Engineer: The binder covers a patch of strands and loops on an opacity protein-like surface antigen from Vibrio, where hydrophobic side chains lie beside acidic ones.

The target is: MKIKNIFSLAVLTFFITNAAVADTKTGFYLGTDVAFANDTELENSGASIEKSNDVGFSAVVGYESDIEESFKLAGEVEYRTFGEVDFFGVMQADGHAIFVNLKPKYTFDTGVYIAGVLGLGQMTLKDKTNDTQYTVEESETGYQFGVESGYNINESISLNVGYRSANTEIDDVKIAIRGLYVGGRYYF

The starting minibinder is: MSEEMKLLIYILKKNFEKIKKRFKKEHAEDGDDDPDAEKAFKELEKDQDEFLKDAEAKLEKIEEEAN

Co-folded model of the target and the binder:
């Protein structure tokens, strides 16, 4: 047997044995996400600005229940930072939110899943100038929606990637923060 | 000036009005006719007007250089 064939067989055997668990445990879970390639759009009366955010971060706690054989429903509480965004070197915005998310999830036999994300919460945004004396902070009710896909490594651990939009309105300015995120979940 | 930059100036002006309103609210609790508060408010207005002027000039320069 050639050395390449022995190595390929060993790697394939490893993936087969580790892929035997296609689903995660029901119950409580913890997670983190990193938001990247996100943009903030500000819009009023047909005029809009869109600029890229710095990297954002989320921490989540949630509970996932079985509904049907391949279908689960989870509720989460999320603390999310959006990452700073700069508007022409004249104004910067930063912020965070607390969301309650609902996640309907379908898991394929391969351990790959797809999920929707629907959230409501409080978004807190801080506008600054280069001179910190001119800082304004506002909180408003906001919502988020998105799609997520992931892979169940085993019954306790999954990795995920998604795309979402967080939305609110402050003083007739509509605000959308949208982009990609990647993360992991630990199921107890 | 482009519509994007006009929107940014609009947002800045809104934020400066909030800051002035907060200043007036905080100093109304100290009483009317405080000459130190009146001087500080006028200085705040002057600094905000200068900032807006500089911001508009910077945005116009960025637009010229993008062409």
């Amino acid at each position: 047997m050639k050395i390449k064939n022995i190595f390929s067989l060993a790697v394939l055997t490893f993936f087969i044995t580790n892929a035997a668990v296609a689903d995660t445990k029901t119950g409580f879970y913890l997670g983190t996400d990193v938001a990247f390639a996100n943009d903030t759009e500000l819009e009023n009366s047909g005029a809009s600005i869109e600029k890229s955010n710095d990297v954002g971060f989320s921490a989540v706690v949630g509970y996932e229940s079985d509904i049907e054989e391949s279908f689960k429903l989870a509720g989460e509480v999320e603390y999310r930072t959006f990452g700073e965004v700069d508007f022409f070197g004249v104004m910067q915005a930063d912020g965070h939110a607390i969301f309650v998310n609902l996640k309907p999830k379908y898991t394929f036999d391969t351990g790959v899943y797809i999920a929707g994300v629907l959230g409501l919460g409080q978004m807190t945004l801080k506008d600054k100038t280069n001179d910190t004396q001119y800082t304004v902070e506002e909180s408003e009710t906001g919502y988020q929606f998105g799609v997520e896909s992931g892979y169940n490594i085993n019954e306790s651990i999954s990795l995920n990637v998604g795309y979402r939009s967080a939305n609110t309105e402050i003083d007739d300015v509509k605000i959308a923060i949208r982009g990609l995120y990647v993360g992991g979940r630990y199921y107890f | 000036m482009s519509e994007e930059m006009k929107l940014l100036i609009y947002i800045l002006k809104k934020n400066f009005e909030k800051i002035k309103k907060r200043f007036k609210k905080e100093h109304a609790e100290d009483g009317d006719d405080d000459p130190d508060a009146e001087k500080a408010f006028k200085e705040l207005e002057k600094d905000q007007d200068e900032f807006l002027k500089d911001a508009e000039a910077k945005l116009e320069k960025i637009e010229e250089e993008a062409n």

How do they meet?

Analyst: The binder's first helix runs across the target's I49, F87, V90, M91 and Y134, and reaches its acidic D127, E138 and D171. The second helix rests on target F88, V90, T129 and Y134. All structures and binding outcomes here are predicted, not measured.

Engineer: Rank I19V against the starting design: which binds more strongly?

Analyst: Neither; they are predicted to be equivalent. This first-helix isoleucine touches the target's Y134 and V136. The shorter valine keeps only Y134, while binder K18 picks up V136, perhaps compensating. The swap is not kept.

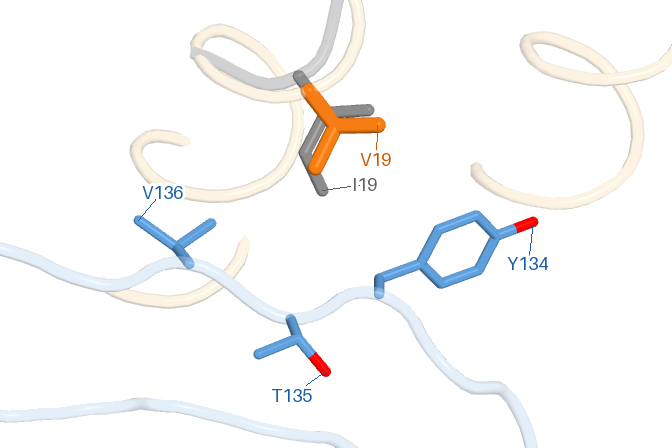
I19V beside target Y134, T135 and V136, with the old side chain gray, the new one orange and target residues blue. Each close-up shows one of several predicted models, with close polar atoms joined by dashes; the text follows the consensus of the predictions, so the two can differ.

Engineer: What is the effect of L7N, N15K and K18R?

Analyst: Negative, by prediction. On the first helix, asparagine 7 gains a backbone hydrogen bond to target S48 but loses leucine's contacts with E43 and I49. Lysine 15 turns a hydrogen bond to target D127 into a salt bridge. Arginine 18 gives up salt bridges to target E138 and D171, bonding to the latter's backbone instead. Lost packing or lost charge pairing could be responsible.

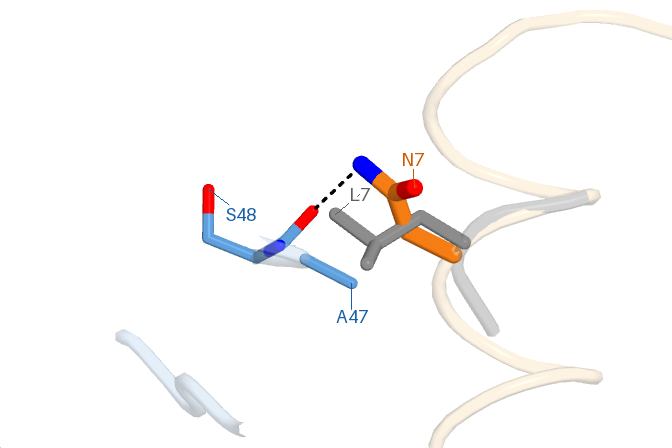
L7N near target A47 and S48, with the old binder laid onto the new pose.

Engineer: Is L44M affinity-enhancing, affinity-reducing or neutral?

Analyst: Neutral, as modelled. Leucine and methionine at this second-helix position both only graze the target's Y134, so the starting design stays.

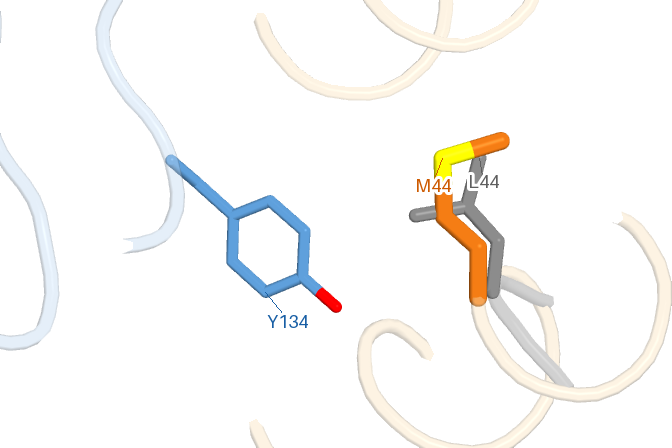
L44M beside target Y134.

Engineer: If the best design so far acquires E29D, which way does binding move?

Analyst: Probably nowhere; the prediction stays flat. Neither acidic side chain at this first-helix position makes lasting contact with the target, which likely explains the indifference.

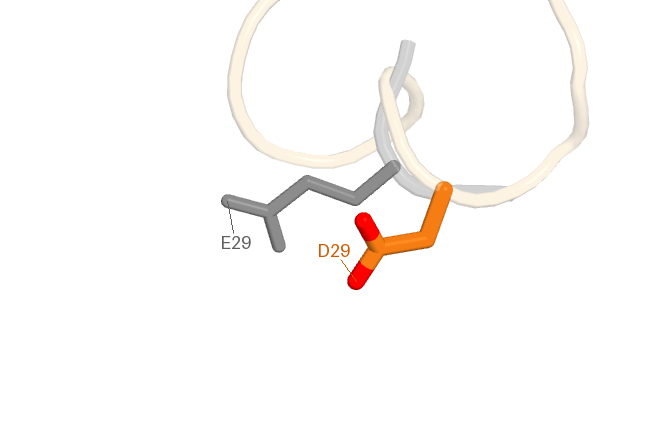
E29D, with no target residue close enough to draw.

Engineer: Would L44P raise or lower binding?

Analyst: It is expected to lower it. Proline, like leucine, hardly reaches the target's Y134, but binder Q48 loses its contact with that ring and binder D47 takes it up. Proline lacks the backbone hydrogen a helix uses, so local distortion is plausible, particularly as methionine is tolerated here.

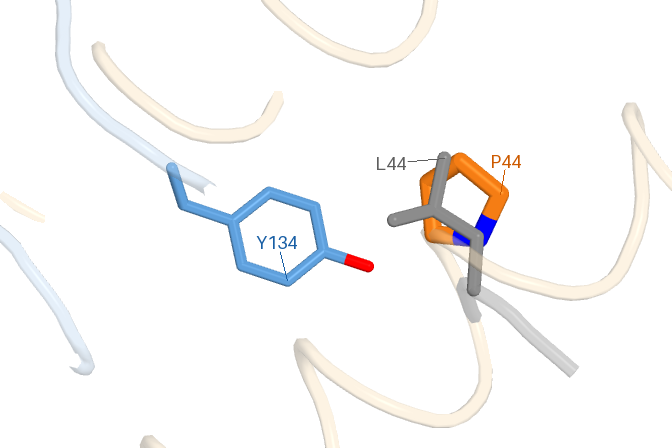
L44P beside target Y134.

Engineer: Would a variant with L12F, K58V and I62V bind less well, as well or better?

Analyst: Far less well, the prediction says. In the first helix, leucine 12 touches target M91, whereas phenylalanine spreads onto V90 and T129 too. In the second, valine 58 trades lysine's hydrogen bond to the target's G89 backbone for contact with V90, and valine 62 settles against target F88. Binder I11 loses target L42. The ring may crowd the interface, or the hydrogen bond may matter, but the swaps cannot be separated.

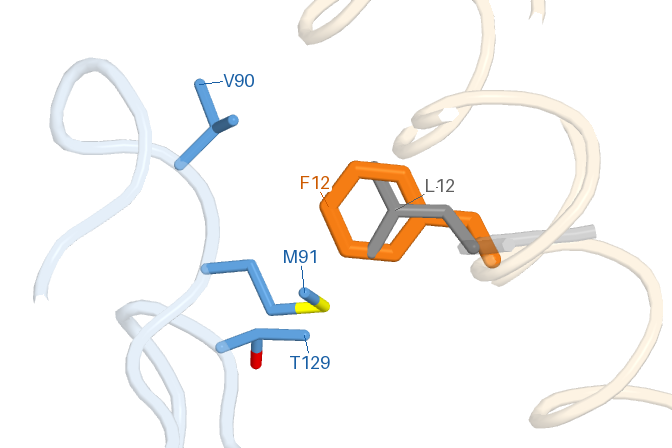
L12F among target V90, M91 and T129.

Engineer: Which binds more strongly, the best design so far or a variant with L7A, I11V and Q48D?

Analyst: The best design so far, still the original, is predicted stronger. Alanine 7 no longer reaches target E43 or I49, valine 11 keeps target M91 and V173 but loses L42, and aspartate 48 only brushes target Y134, where glutamine rests. All three side chains shrink, probably leaving the interface less well filled.

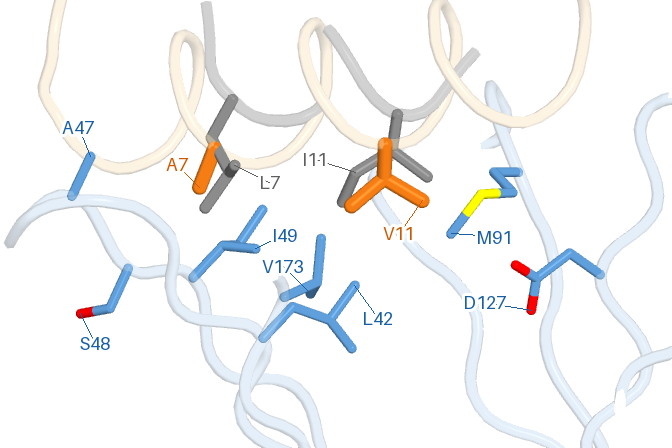
L7A and I11V with target L42, A47, S48, I49, M91 and V173.

Engineer: What is the verdict on L44M, F51Y and E60R?

Analyst: Positive, as computed, and all three second-helix swaps carry forward. Phenylalanine 51 lies against target T129 and Y134. Tyrosine keeps T129 and adds a hydrogen bond to the target's V90 backbone, an option its hydroxyl provides. Methionine 44 still skims target Y134, and position 60 makes no stable contact before or after. The tyrosine is a plausible contributor, since L44M alone looks neutral, but no variant isolates it.

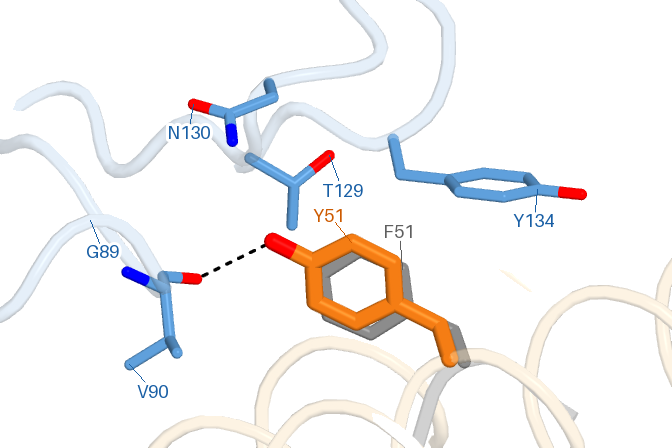
F51Y with target G89, V90, T129, N130 and Y134.

Engineer: How would you classify L7R against this new best design?

Analyst: Strongly affinity-reducing, in the prediction. Leucine nestles against the target's L42, E43, A47 and S48. Arginine leaves all of them for target N44, hydrogen bonding to its side chain and backbone. Those polar bonds apparently cannot replace a snug nonpolar fit.

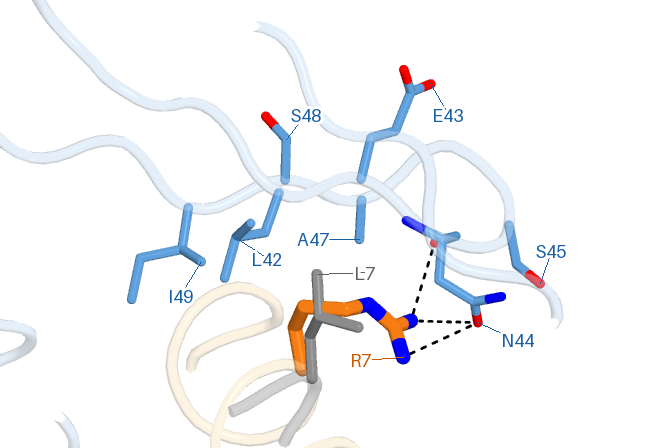
L7R near target L42, E43, N44, A47 and S48.

Engineer: Suppose the best design so far takes on F16N, I19M and Q48M. Where does binding go?

Analyst: Downward is the expectation. Phenylalanine 16, in the first helix, covers target T129 and Y134, while asparagine holds on to nothing. Both methionines touch target Y134, but position 19 loses target V136. Valine sheds that same contact harmlessly, so the missing aromatic ring is a reasonable, though unproven, suspect.

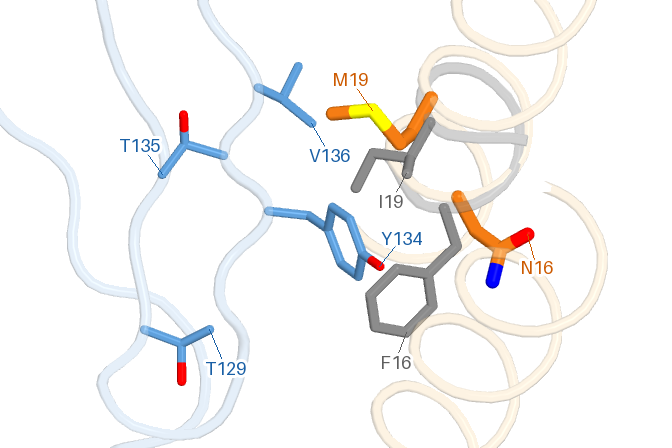
I19M and F16N with target T129, Y134, T135 and V136.

Engineer: Should M5F, L8F and R22G together raise or lower binding?

Analyst: Neither; predicted binding is about unchanged. Along the first helix, phenylalanine 5 touches target F88 as methionine does. Phenylalanine 8 keeps leucine's target partners F87, V90 and M91 and adds I49 and F88. However, binder I11 and L12 lose target M91, and L12 also loses V90, so gains and losses may cancel. Glycine 22 drops arginine's hydrogen bond to the target's T135 backbone.

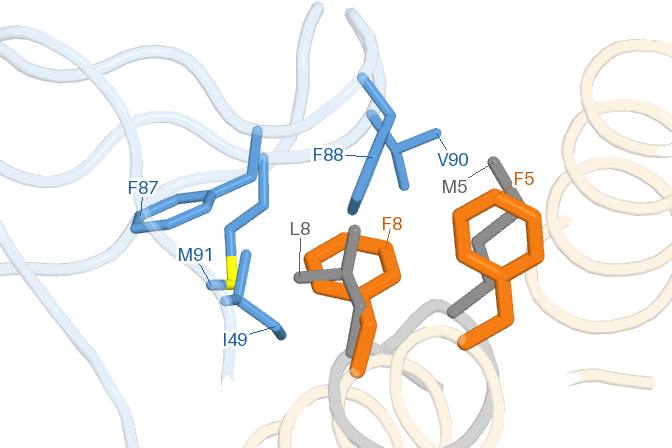
L8F and M5F with target I49, F87, F88, V90 and M91.

Engineer: Would the variant with Y10R, I19V and E29D bind any better or any less well?

Analyst: No, about as well, as modelled. In the first helix, position 10 exchanges a hydrogen bond to target D172 for one to target N44, possibly an even trade. Valine 19 again keeps target Y134 without V136, and position 29 stays out of contact.

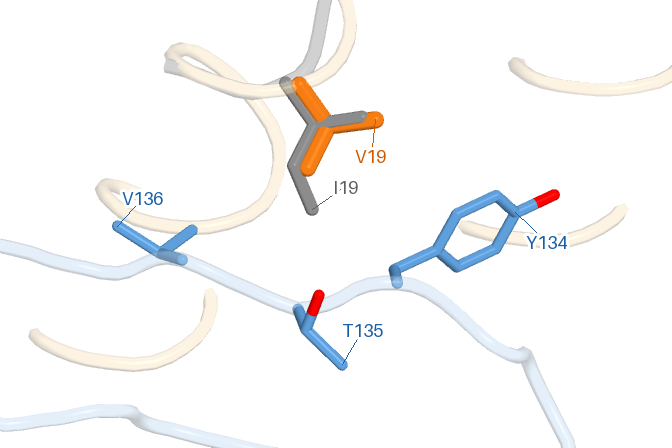
I19V beside target Y134, T135 and V136.

Engineer: Rank L8F alone against the best design so far.

Analyst: They look equivalent in the prediction. The ring again adds target I49 and F88, while binder I11 and L12 lose the same contacts as before. Extra bulk seems to redistribute packing without improving it, and leucine stays.

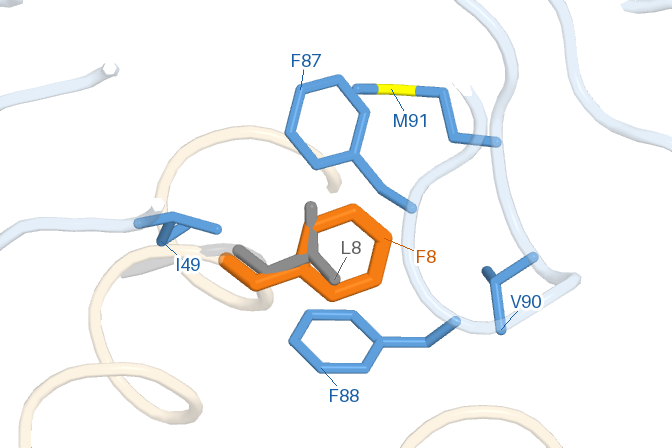
L8F with target I49, F87, F88, V90 and M91.

Engineer: What does R22S do to binding?

Analyst: Positive is the prediction, and the swap is kept. Serine gives up arginine's hydrogen bond to the target's T135 backbone and makes no lasting contact itself. Elsewhere, binder L7, Y10 and M44 gain packing against target N44, D172 and Y134, respectively. The contacts do not clearly explain the gain, and removing arginine may not suffice, since the variant containing R22G looks neutral.

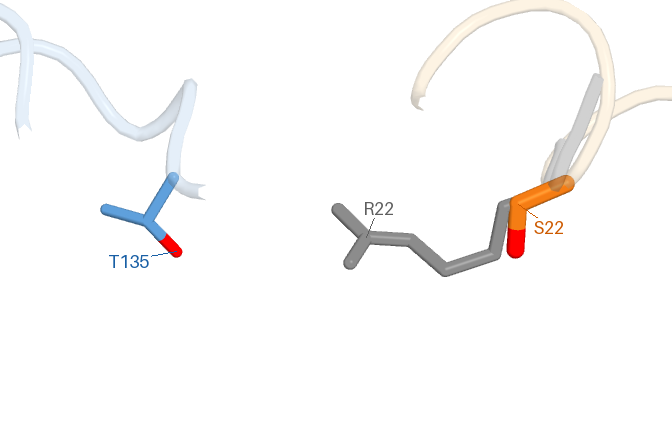
R22S near target T135.

Engineer: Is the combination of L7Q, L8V and K58Y enhancing, reducing or neutral?

Analyst: It sharply reduces predicted affinity. Glutamine 7 bonds to the target backbone at L42 and A47 but retains only S48 of leucine's packing partners. Valine 8 exchanges target V90 for F88. Tyrosine 58 loses the bond to the target's G89 backbone and merely grazes F88 and V90. This fits the other polar swaps at position 7, though any of the three could contribute.

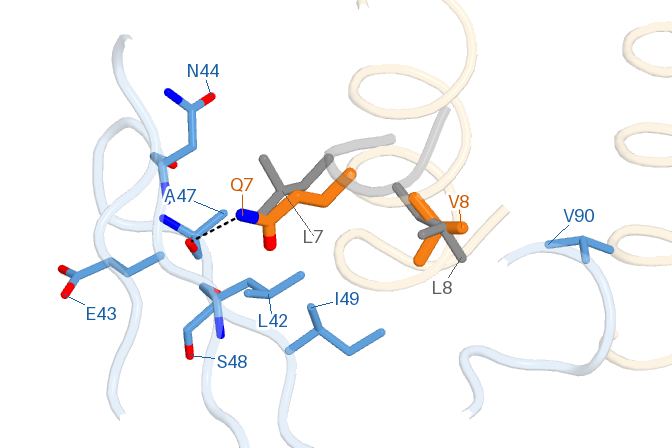
L7Q and L8V with target L42, E43, N44, A47, S48, I49 and V90.

Engineer: Which design is best overall?

Analyst: The one carrying R22S, L44M, F51Y and E60R. It is predicted to bind better than the start, with a confidently modelled interface.

Its sequence is: MSEEMKLLIYILKKNFEKIKKSFKKEHAEDGDDDPDAEKAFKEMEKDQDEYLKDAEAKLRKIEEEAN

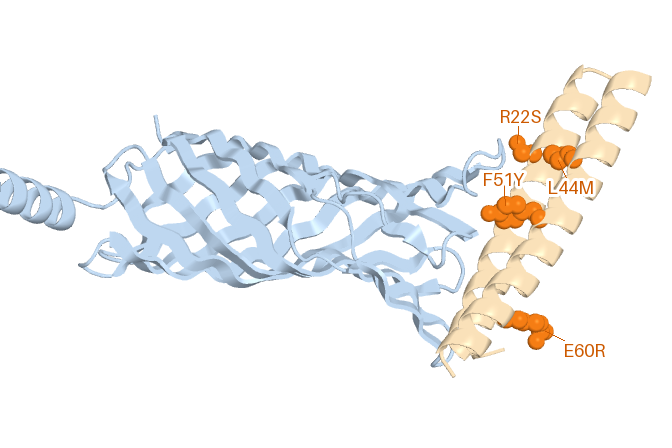
The final complex, with the target pale blue, the binder pale orange and side chains that differ from the start as orange spheres.

Engineer: What does this target want from a binder?

Analyst: The predictions favor a hydrophobic first-helix face, with binder L7 against the target's E43, N44, A47 and S48, and binder L8, I11 and L12 around target M91. Binder F16 and I19 cover target Y134, joined by M44, D47 and Q48 from the second helix. Position 8 tolerates phenylalanine, and position 19 valine.

Around that core, the favored design pairs its K14 and K18 with the target's acidic E138, D171 and D172, and its N15 with target D127. Its Y51 and K58 hydrogen bond to the target backbone at V90 and G89, and serine is preferred to arginine at position 22.

The predictions argue most directly against arginine at binder position 7 and proline at 44. Less certainly, because those swaps come in groups, they disfavor small or other polar residues at 7, extra bulk at 12, and giving up F16, K18 or K58.